A glutamine on one helix of the target, a YbaB/EbfC family nucleoid-associated protein from Micromonosporaceae, meets both CDR-H1 and CDR-H3 of the starting antibody Fv. From that helix the site extends across neighbouring strands and loops.

Target: MATATDAMSDRIQELRVTVADGNGLVEVTIDSVGALVDLRLGQRVQRVAPDVVARTIMTTIALAKRQLADHAQEIIGDTLGTDSPAARAIAERVGQQLRDADPAAGDQGEQYGR

Starting Fv: VH: QVQLQESGPGLVKPSETLSLTCTVSGGSISYYYWSWIRQPPGKGLEWIGYINSGGNANYNPSLKSRVTISVDTSKKQFSLKLSSVTAADTAVYYCARLSNYSRSLFFDIWGQGTMVTVSS VL: QSALTQPASVSGSPGQSITISCTGTSSDIEDIDYVSWYQQHPGKAPKFMIYDVSKRASGVSNRFSGSKSGNTASLTISGLQAEDEADYYCSSYGRFMKQAFGGGTKLTVL

Predicted structure:
Amino acid sequence: MATATDAMSDRIQELRVTVADGNGLVEVTIDSVGALVDLRLGQRVQRVAPDVVARTIMTTIALAKRQLADHAQEIIGDTLGTDSPAARAIAERVGQQLRDADPAAGDQGEQYGR
Amino acid sequence: QVQLQESGPGLVKPSETLSLTCTVSGGSISYYYWSWIRQPPGKGLEWIGYINSGGNANYNPSLKSRVTISVDTSKKQFSLKLSSVTAADTAVYYCARLSNYSRSLFFDIWGQGTMVTVSS
Amino acid sequence: QSALTQPASVSGSPGQSITISCTGTSSDIEDIDYVSWYQQHPGKAPKFMIYDVSKRASGVSNRFSGSKSGNTASLTISGLQAEDEADYYCSSYGRFMKQAFGGGTKLTVL
């Protein structure tokens, strides 16, 4: 017997996010805990410095983690209601886990709110 | 629930610019990719391009010289401009949301489509 | 840009199973590792059916299933019904989130 909370947790754990940078250099996929599960580099990386590629990878992962946290919040809100103390607590825990897994994500806290 | 609605003129003269707007309601325009797809009468689907809320666009190479997609996040709208149209550009034009919440990308929400005819 | 190749048409009788194929035609772009499928009835917008080769969209009947073998993805419809008569499109994302559609397959239910 699965509860609504169990179904919500399963749905969140199955989440993946794929993000590319805007310049055709990097595409990443992360899992529900922010672990990198796929990385693709474009041929254009041959025309840029390796440091640029490295920074682009890290920035792209950070963006993916933010999208993941936002989508998890949508799932939790849809299941439990946006005013629910339980929903806020779960959303804060999920967001904290993703920020803890990516120290750089805190530097971009306001960016994806637009 | 998220809905998409195309709007714009249904008739455009040859050599002019086709201009359409898609309005997003019931959801966030952030963090998704927003796409245009067209379908000439009796033919298949053709991807035109997409844009994210930050203004980063990607276009079908066969159309890229004539196409511009833009986004207005405050109005929750994105738009298509296709320049120098000919009769070959007559089609139903769809806007669609391109979801990236997966290992891949897919068009999960579609507008109803709007017919654009290019005719003298 | 390389095409995704679909048969122009397939047909079946009610209750049967049919399969629609989608084959990549170029190693550069038409990688079918991540294929999605769309159903389109006449005069209507496409409907999202399958993503990531085999995962069904919410609300889609389990009569629809997706699979992949080599460079060919397949959509299988079991227990064919009259309402399944429609055009079916595969799509794969290409290099750096570029998208491509197959040419479409008209399914006729006899």

All structures and outcomes here are computed, and none has been tested experimentally. Binder residues are marked VH or VL and numbered sequentially along each chain, while unmarked residues are the target's. Each design is compared with its parent, the best one so far.

Q: Would VH Ser30Leu/Tyr101Pro/Leu105Phe disrupt binding to the target?

A: Yes, predicted binding is weaker. In the parent, VH Tyr101 rests against Val17, Gln67 and His71, VH Leu105 touches Thr18, and VH Ser30 has no stable contact. The variant cannot be placed reliably. Proline removes an aromatic ring and may distort CDR-H3, but no single swap can be blamed.

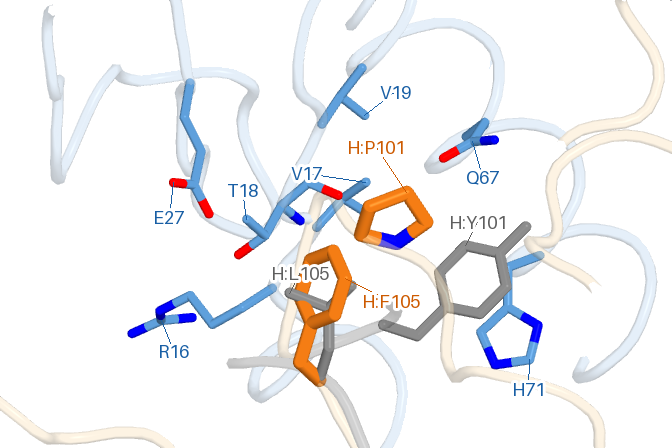
VH Tyr101Pro/Leu105Phe on the parent's pose near Val17, Thr18 and His71, with old side chains gray, new ones orange and target residues blue. Only one of the repeated predictions is pictured each time, with dashes for its possible hydrogen bonds; only those that persist from model to model count as bonds in the text.

Q: Describe how VH Ser102Thr binds compared with the parent.

A: It is predicted to bind more weakly. This CDR-H3 serine pairs backbone to backbone with Arg16, whereas threonine leaves the pose uncertain. Even an extra methyl group may crowd so close an approach.

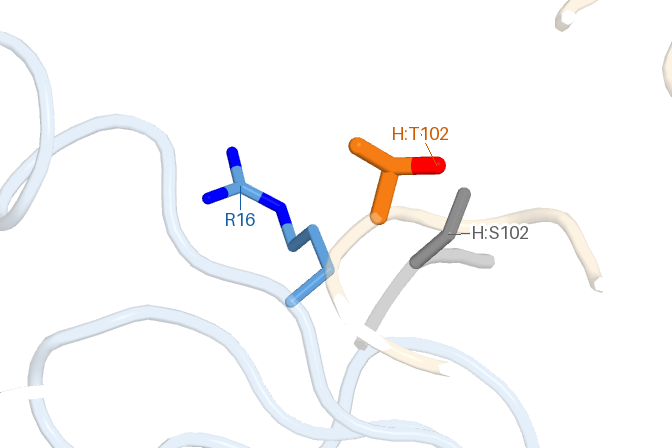
VH Ser102Thr beside Arg16.

Q: True or false: VH Tyr31Ile would outperform the parent.

A: True, modelled binding improves, and this becomes the parent. The CDR-H1 tyrosine meets Gln67 and Asp70, while isoleucine keeps only Asp70. Elsewhere, VH Tyr32 gains a hydrogen bond to Glu74 and VL Met97 reaches Val19, though VH Asn56 leaves Gly22 and VH Ser102 loses its backbone pairing with Thr18. The smaller side chain may let neighbouring loops settle better.

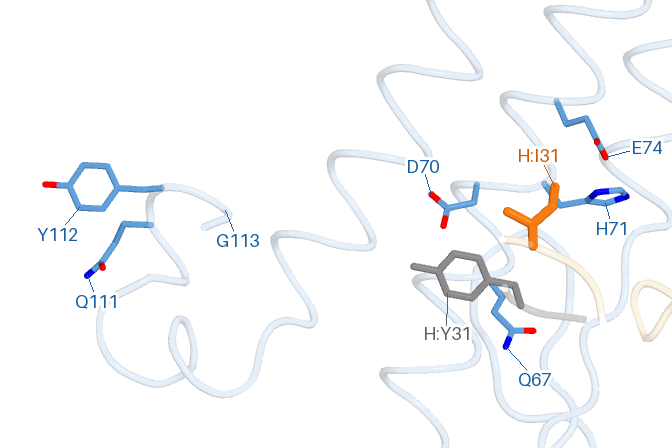
VH Tyr31Ile near Gln67, Asp70 and Glu74.

Q: Identify the impact of VH Ser28Gly/Tyr32Ala/Ser102Arg on binding strength.

A: Computed strength falls sharply, and no dependable pose emerges. VH Ser28 has no regular partner, but alanine cannot reproduce the VH Tyr32 bond to Glu74, and arginine brings bulk and positive charge toward Arg16. Either could contribute.

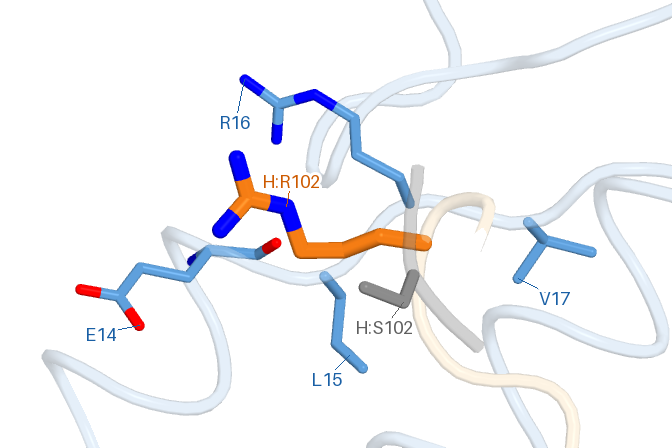
VH Ser102Arg beside Glu14, Leu15, Arg16 and Val17.

Q: Statement: VH Ile31Tyr with VL Asp31Gly/Lys98Tyr would impair recognition. True?

A: True, recognition is expected to suffer. The restored VH tyrosine touches Arg66 and Gln67 as well as Asp70, but glycine removes the salt bridge between VL Asp31 in CDR-L1 and Arg40, a plausible cost. Neither residue at VL 98 engages the target steadily.

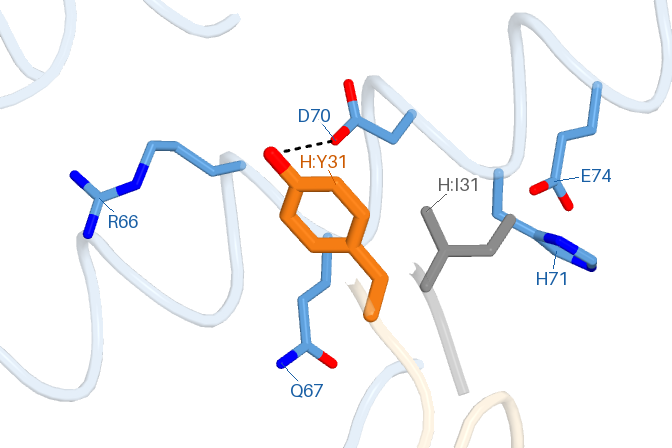
VH Ile31Tyr near Arg66, Gln67 and Asp70.

Q: Explain whether VH Ser102Gln gains or loses affinity.

A: It loses much of its predicted affinity. Serine's backbone pairing with Arg16 gives way to an unresolved pose. Glutamine is uncharged, so size offers a likelier common explanation for the losses here than charge does.

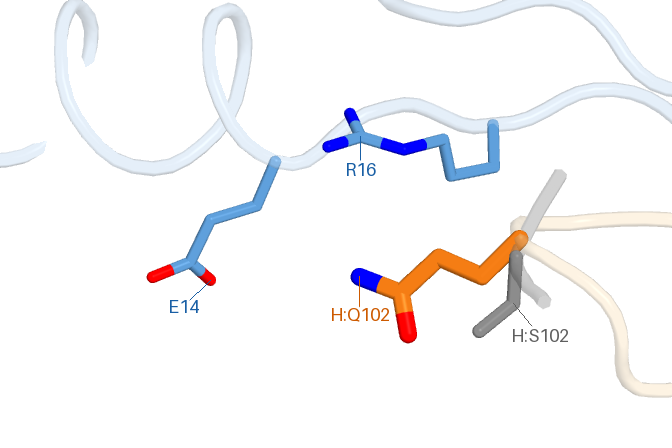
VH Ser102Gln beside Glu14 and Arg16.

Q: Would VH Tyr101Asp disrupt binding?

A: Yes, severely in the prediction, with no trustworthy placement. The tyrosine ring lies against Val17, Gln67 and His71. Short, charged aspartate probably cannot cover that surface and is costly to bury.

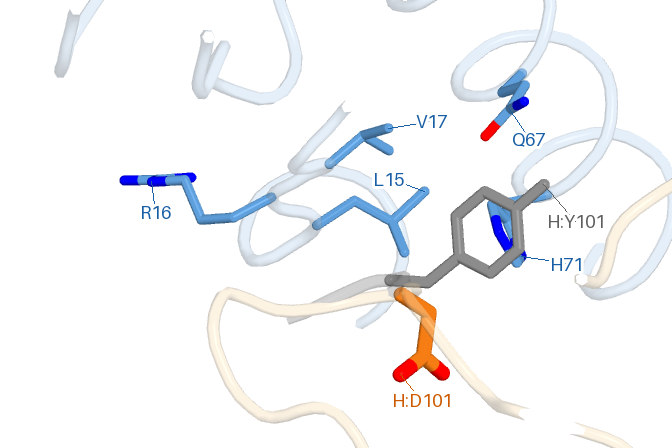
VH Tyr101Asp among Val17, Gln67 and His71.

Q: Describe how VL Tyr93Lys binds compared with the parent.

A: It is modelled to bind far more tightly and is carried forward. Where the CDR-L3 tyrosine leans on Glu27, lysine forms a salt bridge, apparently outweighing the nearby positive charge of Arg40. VH Tyr33 also gains a hydrogen bond to Gln67, while VH Leu105 leaves Thr18.

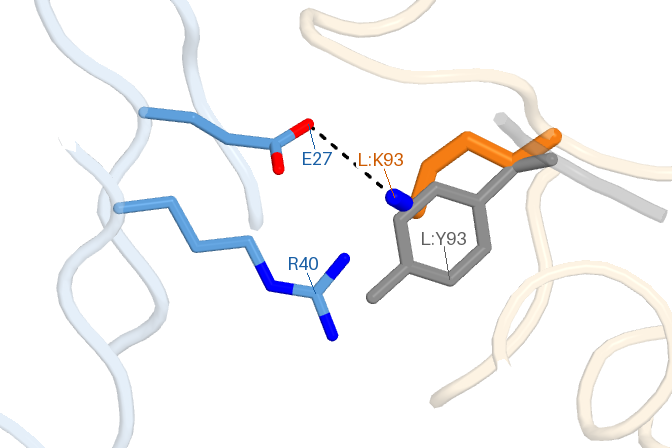
VL Tyr93Lys with Glu27 and Arg40.

Q: True or false: VH Tyr33Phe would outperform the parent.

A: False, it is predicted to fall far short. Phenylalanine still touches Gln67 from CDR-H1 but lacks the hydroxyl that bonds to it. VH Tyr101 also loses Val17 and Gln67, and new contacts with His71 do not appear to compensate.

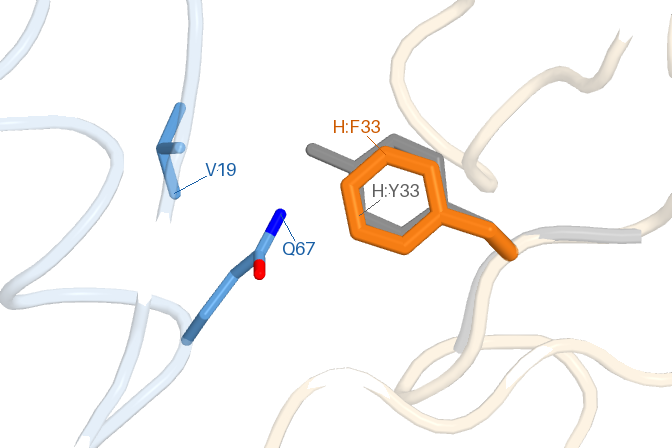
VH Tyr33Phe near Val19 and Gln67.

Q: Identify the impact of VL Met97Trp on binding strength.

A: Predicted strength drops steeply. The CDR-L3 methionine lies along Thr18, Val19 and Ala20, with a backbone hydrogen bond to Glu27. Tryptophan instead meets Gly24, Glu27 and Arg40 through Gly42 in a shifted pose, and VL Phe96 loses its backbone bond to Glu27. The indole seems too large for methionine's place.

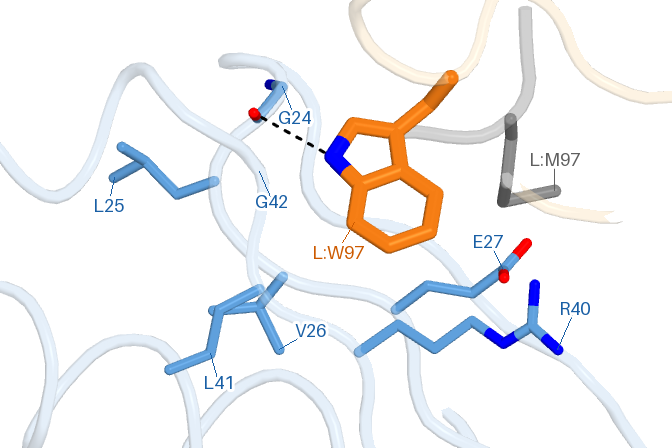
VL Met97Trp near Gly24, Glu27 and Arg40, with the parent laid onto the new pose.

Q: Statement: VH Tyr33Ala would impair recognition. True?

A: True, modelled recognition is much poorer. Alanine loses the Gln67 hydrogen bond and makes no lasting contact, while VL Glu30 ends up near the similarly charged Glu27. Together with the phenylalanine result, this suggests that tyrosine's hydroxyl matters.

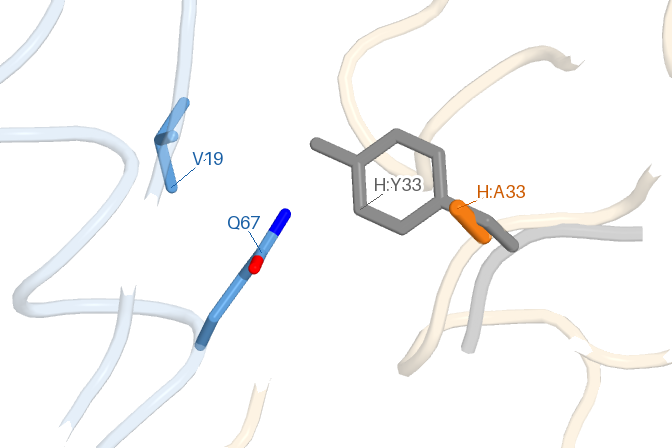
VH Tyr33Ala near Val19 and Gln67.

Q: Explain whether VH Asn100Tyr gains or loses affinity.

A: It loses heavily in computed affinity. The CDR-H3 asparagine links the Thr18 backbone and Gln67 through hydrogen bonds. Tyrosine bonds to the Arg16 and Thr18 backbones and touches Val17, but the pose moves. Despite gains elsewhere, VH Tyr32 loses Glu74 and VH Tyr101 loses Val17 and Gln67, suggesting that the ring fits at its neighbours' expense.

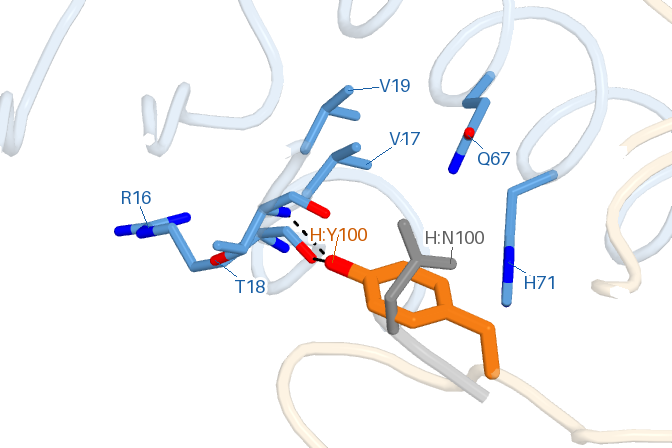
VH Asn100Tyr with Arg16, Val17, Thr18 and Gln67.

Q: Would VH Ile31Tyr alone disrupt binding?

A: Yes, binding is expected to weaken. Isoleucine now touches Asp70 and Glu74, whereas tyrosine retains only Asp70. The VH Tyr33 bond to Gln67 also disappears, again hinting that a ring here unsettles CDR-H1.

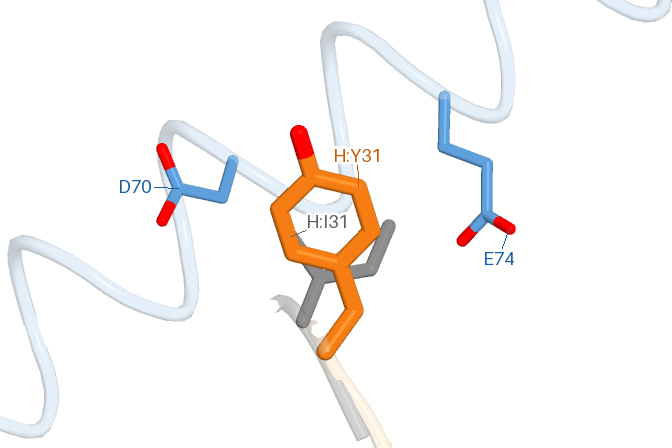
VH Ile31Tyr beside Asp70 and Glu74.

Q: Describe how VH Gly54Glu/Ser99Tyr with VL Phe96Leu binds compared with the parent.

A: It is predicted to bind more tightly and becomes the parent. In CDR-H2, a glycine that only grazes Arg114 becomes a glutamate salt-bridged to Arg66, albeit near negative Asp70. In CDR-H3, an unengaged serine becomes a tyrosine that rests on His71 and hydrogen-bonds to it. VL Leu96 keeps Gly24, Glu27 and Gly42 but gives up Val26 and Leu41.

The pose shifts, adding a VH Asn56 bond to the Ala20 backbone while breaking those from VH Tyr32 to Glu74 and VH Asn100 to Gln67. The credit cannot be divided among the swaps.

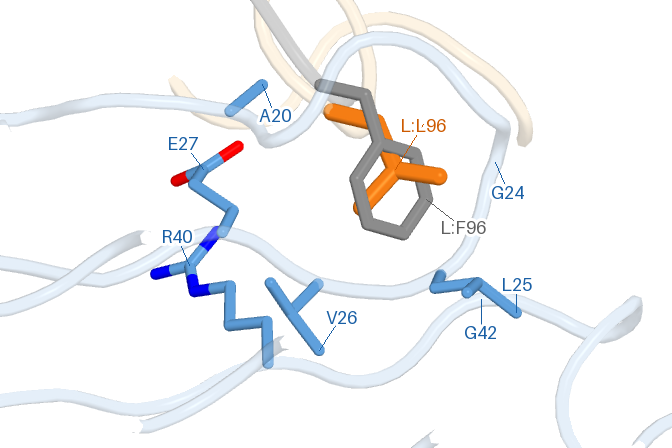
VL Phe96Leu near Gly24, Glu27 and Gly42.

Q: True or false: VH Ser30Arg with VL Gly94Leu/Met97Ser would outperform the parent.

A: False, it is expected to underperform. VH Arg30 adds a salt bridge to Asp70 but approaches the target's Arg99. VL 94 has no steady partner either way. VL Ser97 trades methionine's packing for a side-chain hydrogen bond to Glu27, and VL Leu96 loses its backbone bond to that residue. Charge repulsion or a disturbed CDR-L3 could be responsible.

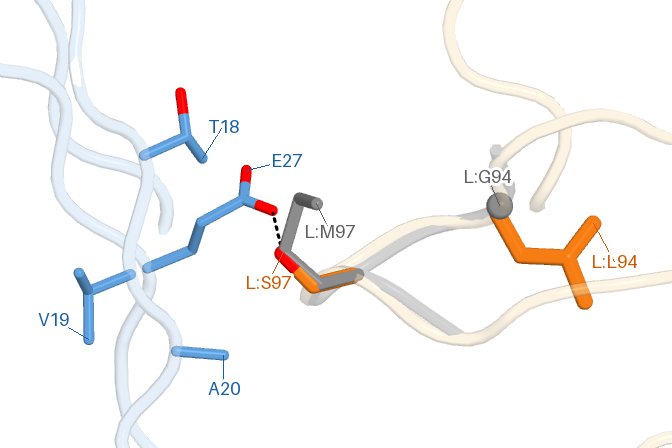
VL Gly94Leu/Met97Ser near Thr18, Ala20 and Glu27.

Q: Identify the impact of VH Asn52Asp on binding strength.

A: Modelled strength decreases greatly. The CDR-H2 asparagine only brushes Leu63 and Gln67, and aspartate gains a hydrogen bond to Gln67. However, VH Asn56 and VH Lys64 lose their bonds to the Ala20 and Gly22 backbones. Burying a charge may add a penalty, since the contacts alone hardly explain so large a fall.

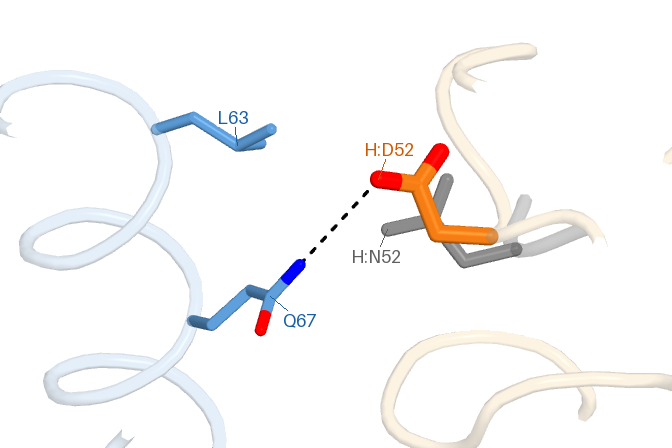
VH Asn52Asp beside Leu63 and Gln67.

Q: Statement: VL Met97Ser alone would impair recognition. True?

A: Not true; predicted recognition stays about level, and the parent is retained. Serine gives up packing against Thr18, Ala20 and Glu27 but keeps the backbone bond to Glu27 and adds one from its hydroxyl, seemingly an even trade. The earlier loss with this swap therefore probably involves VH Ser30Arg, VL Gly94Leu or the combination.

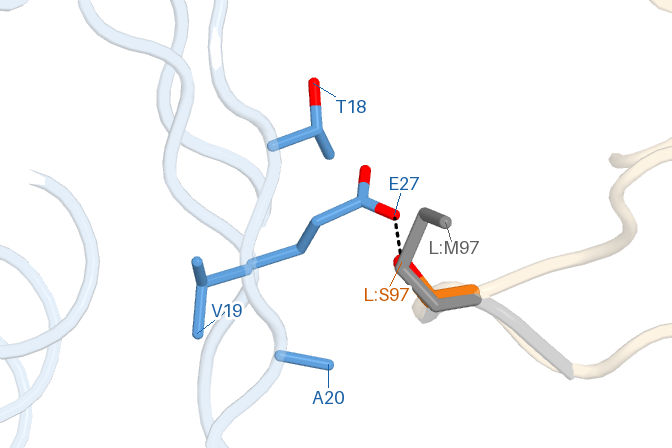
VL Met97Ser near Thr18, Ala20 and Glu27.

The best design overall carries VH Tyr31Ile/Gly54Glu/Ser99Tyr and VL Tyr93Lys/Phe96Leu. It is predicted to bind far better than the start, with a confidently modelled interface.

Final Fv: VH: QVQLQESGPGLVKPSETLSLTCTVSGGSISIYYWSWIRQPPGKGLEWIGYINSEGNANYNPSLKSRVTISVDTSKKQFSLKLSSVTAADTAVYYCARLYNYSRSLFFDIWGQGTMVTVSS VL: QSALTQPASVSGSPGQSITISCTGTSSDIEDIDYVSWYQQHPGKAPKFMIYDVSKRASGVSNRFSGSKSGNTASLTISGLQAEDEADYYCSSKGRLMKQAFGGGTKLTVL

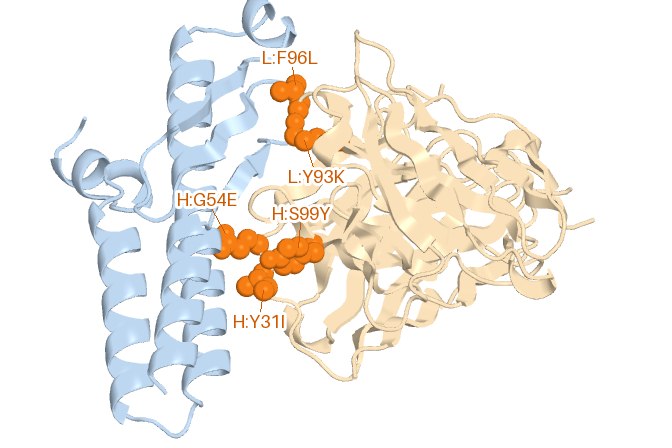
The final complex, with the target pale blue, the binder pale orange and side chains changed from the start as orange spheres.

Along the target's helix, the predictions favor isoleucine over tyrosine at VH 31, a tyrosine at VH 33 to hydrogen-bond with Gln67, and the VH Tyr101 ring against Val17 and His71. Beside the Arg16 and Thr18 backbones they favor the compact, polar VH Ser102 and VH Asn100. Glu27 is well served by a positive lysine at VL 93, with either methionine or serine at VL 97. VH Glu54 facing Arg66, VH Tyr99 facing His71 and VL Leu96 are supported only as a group.

The predictions argue against enlarging VH 100 or VH 102, removing the VH Tyr33 hydroxyl, putting tryptophan at VL 97, or placing aspartate at VH 52 or VH 101.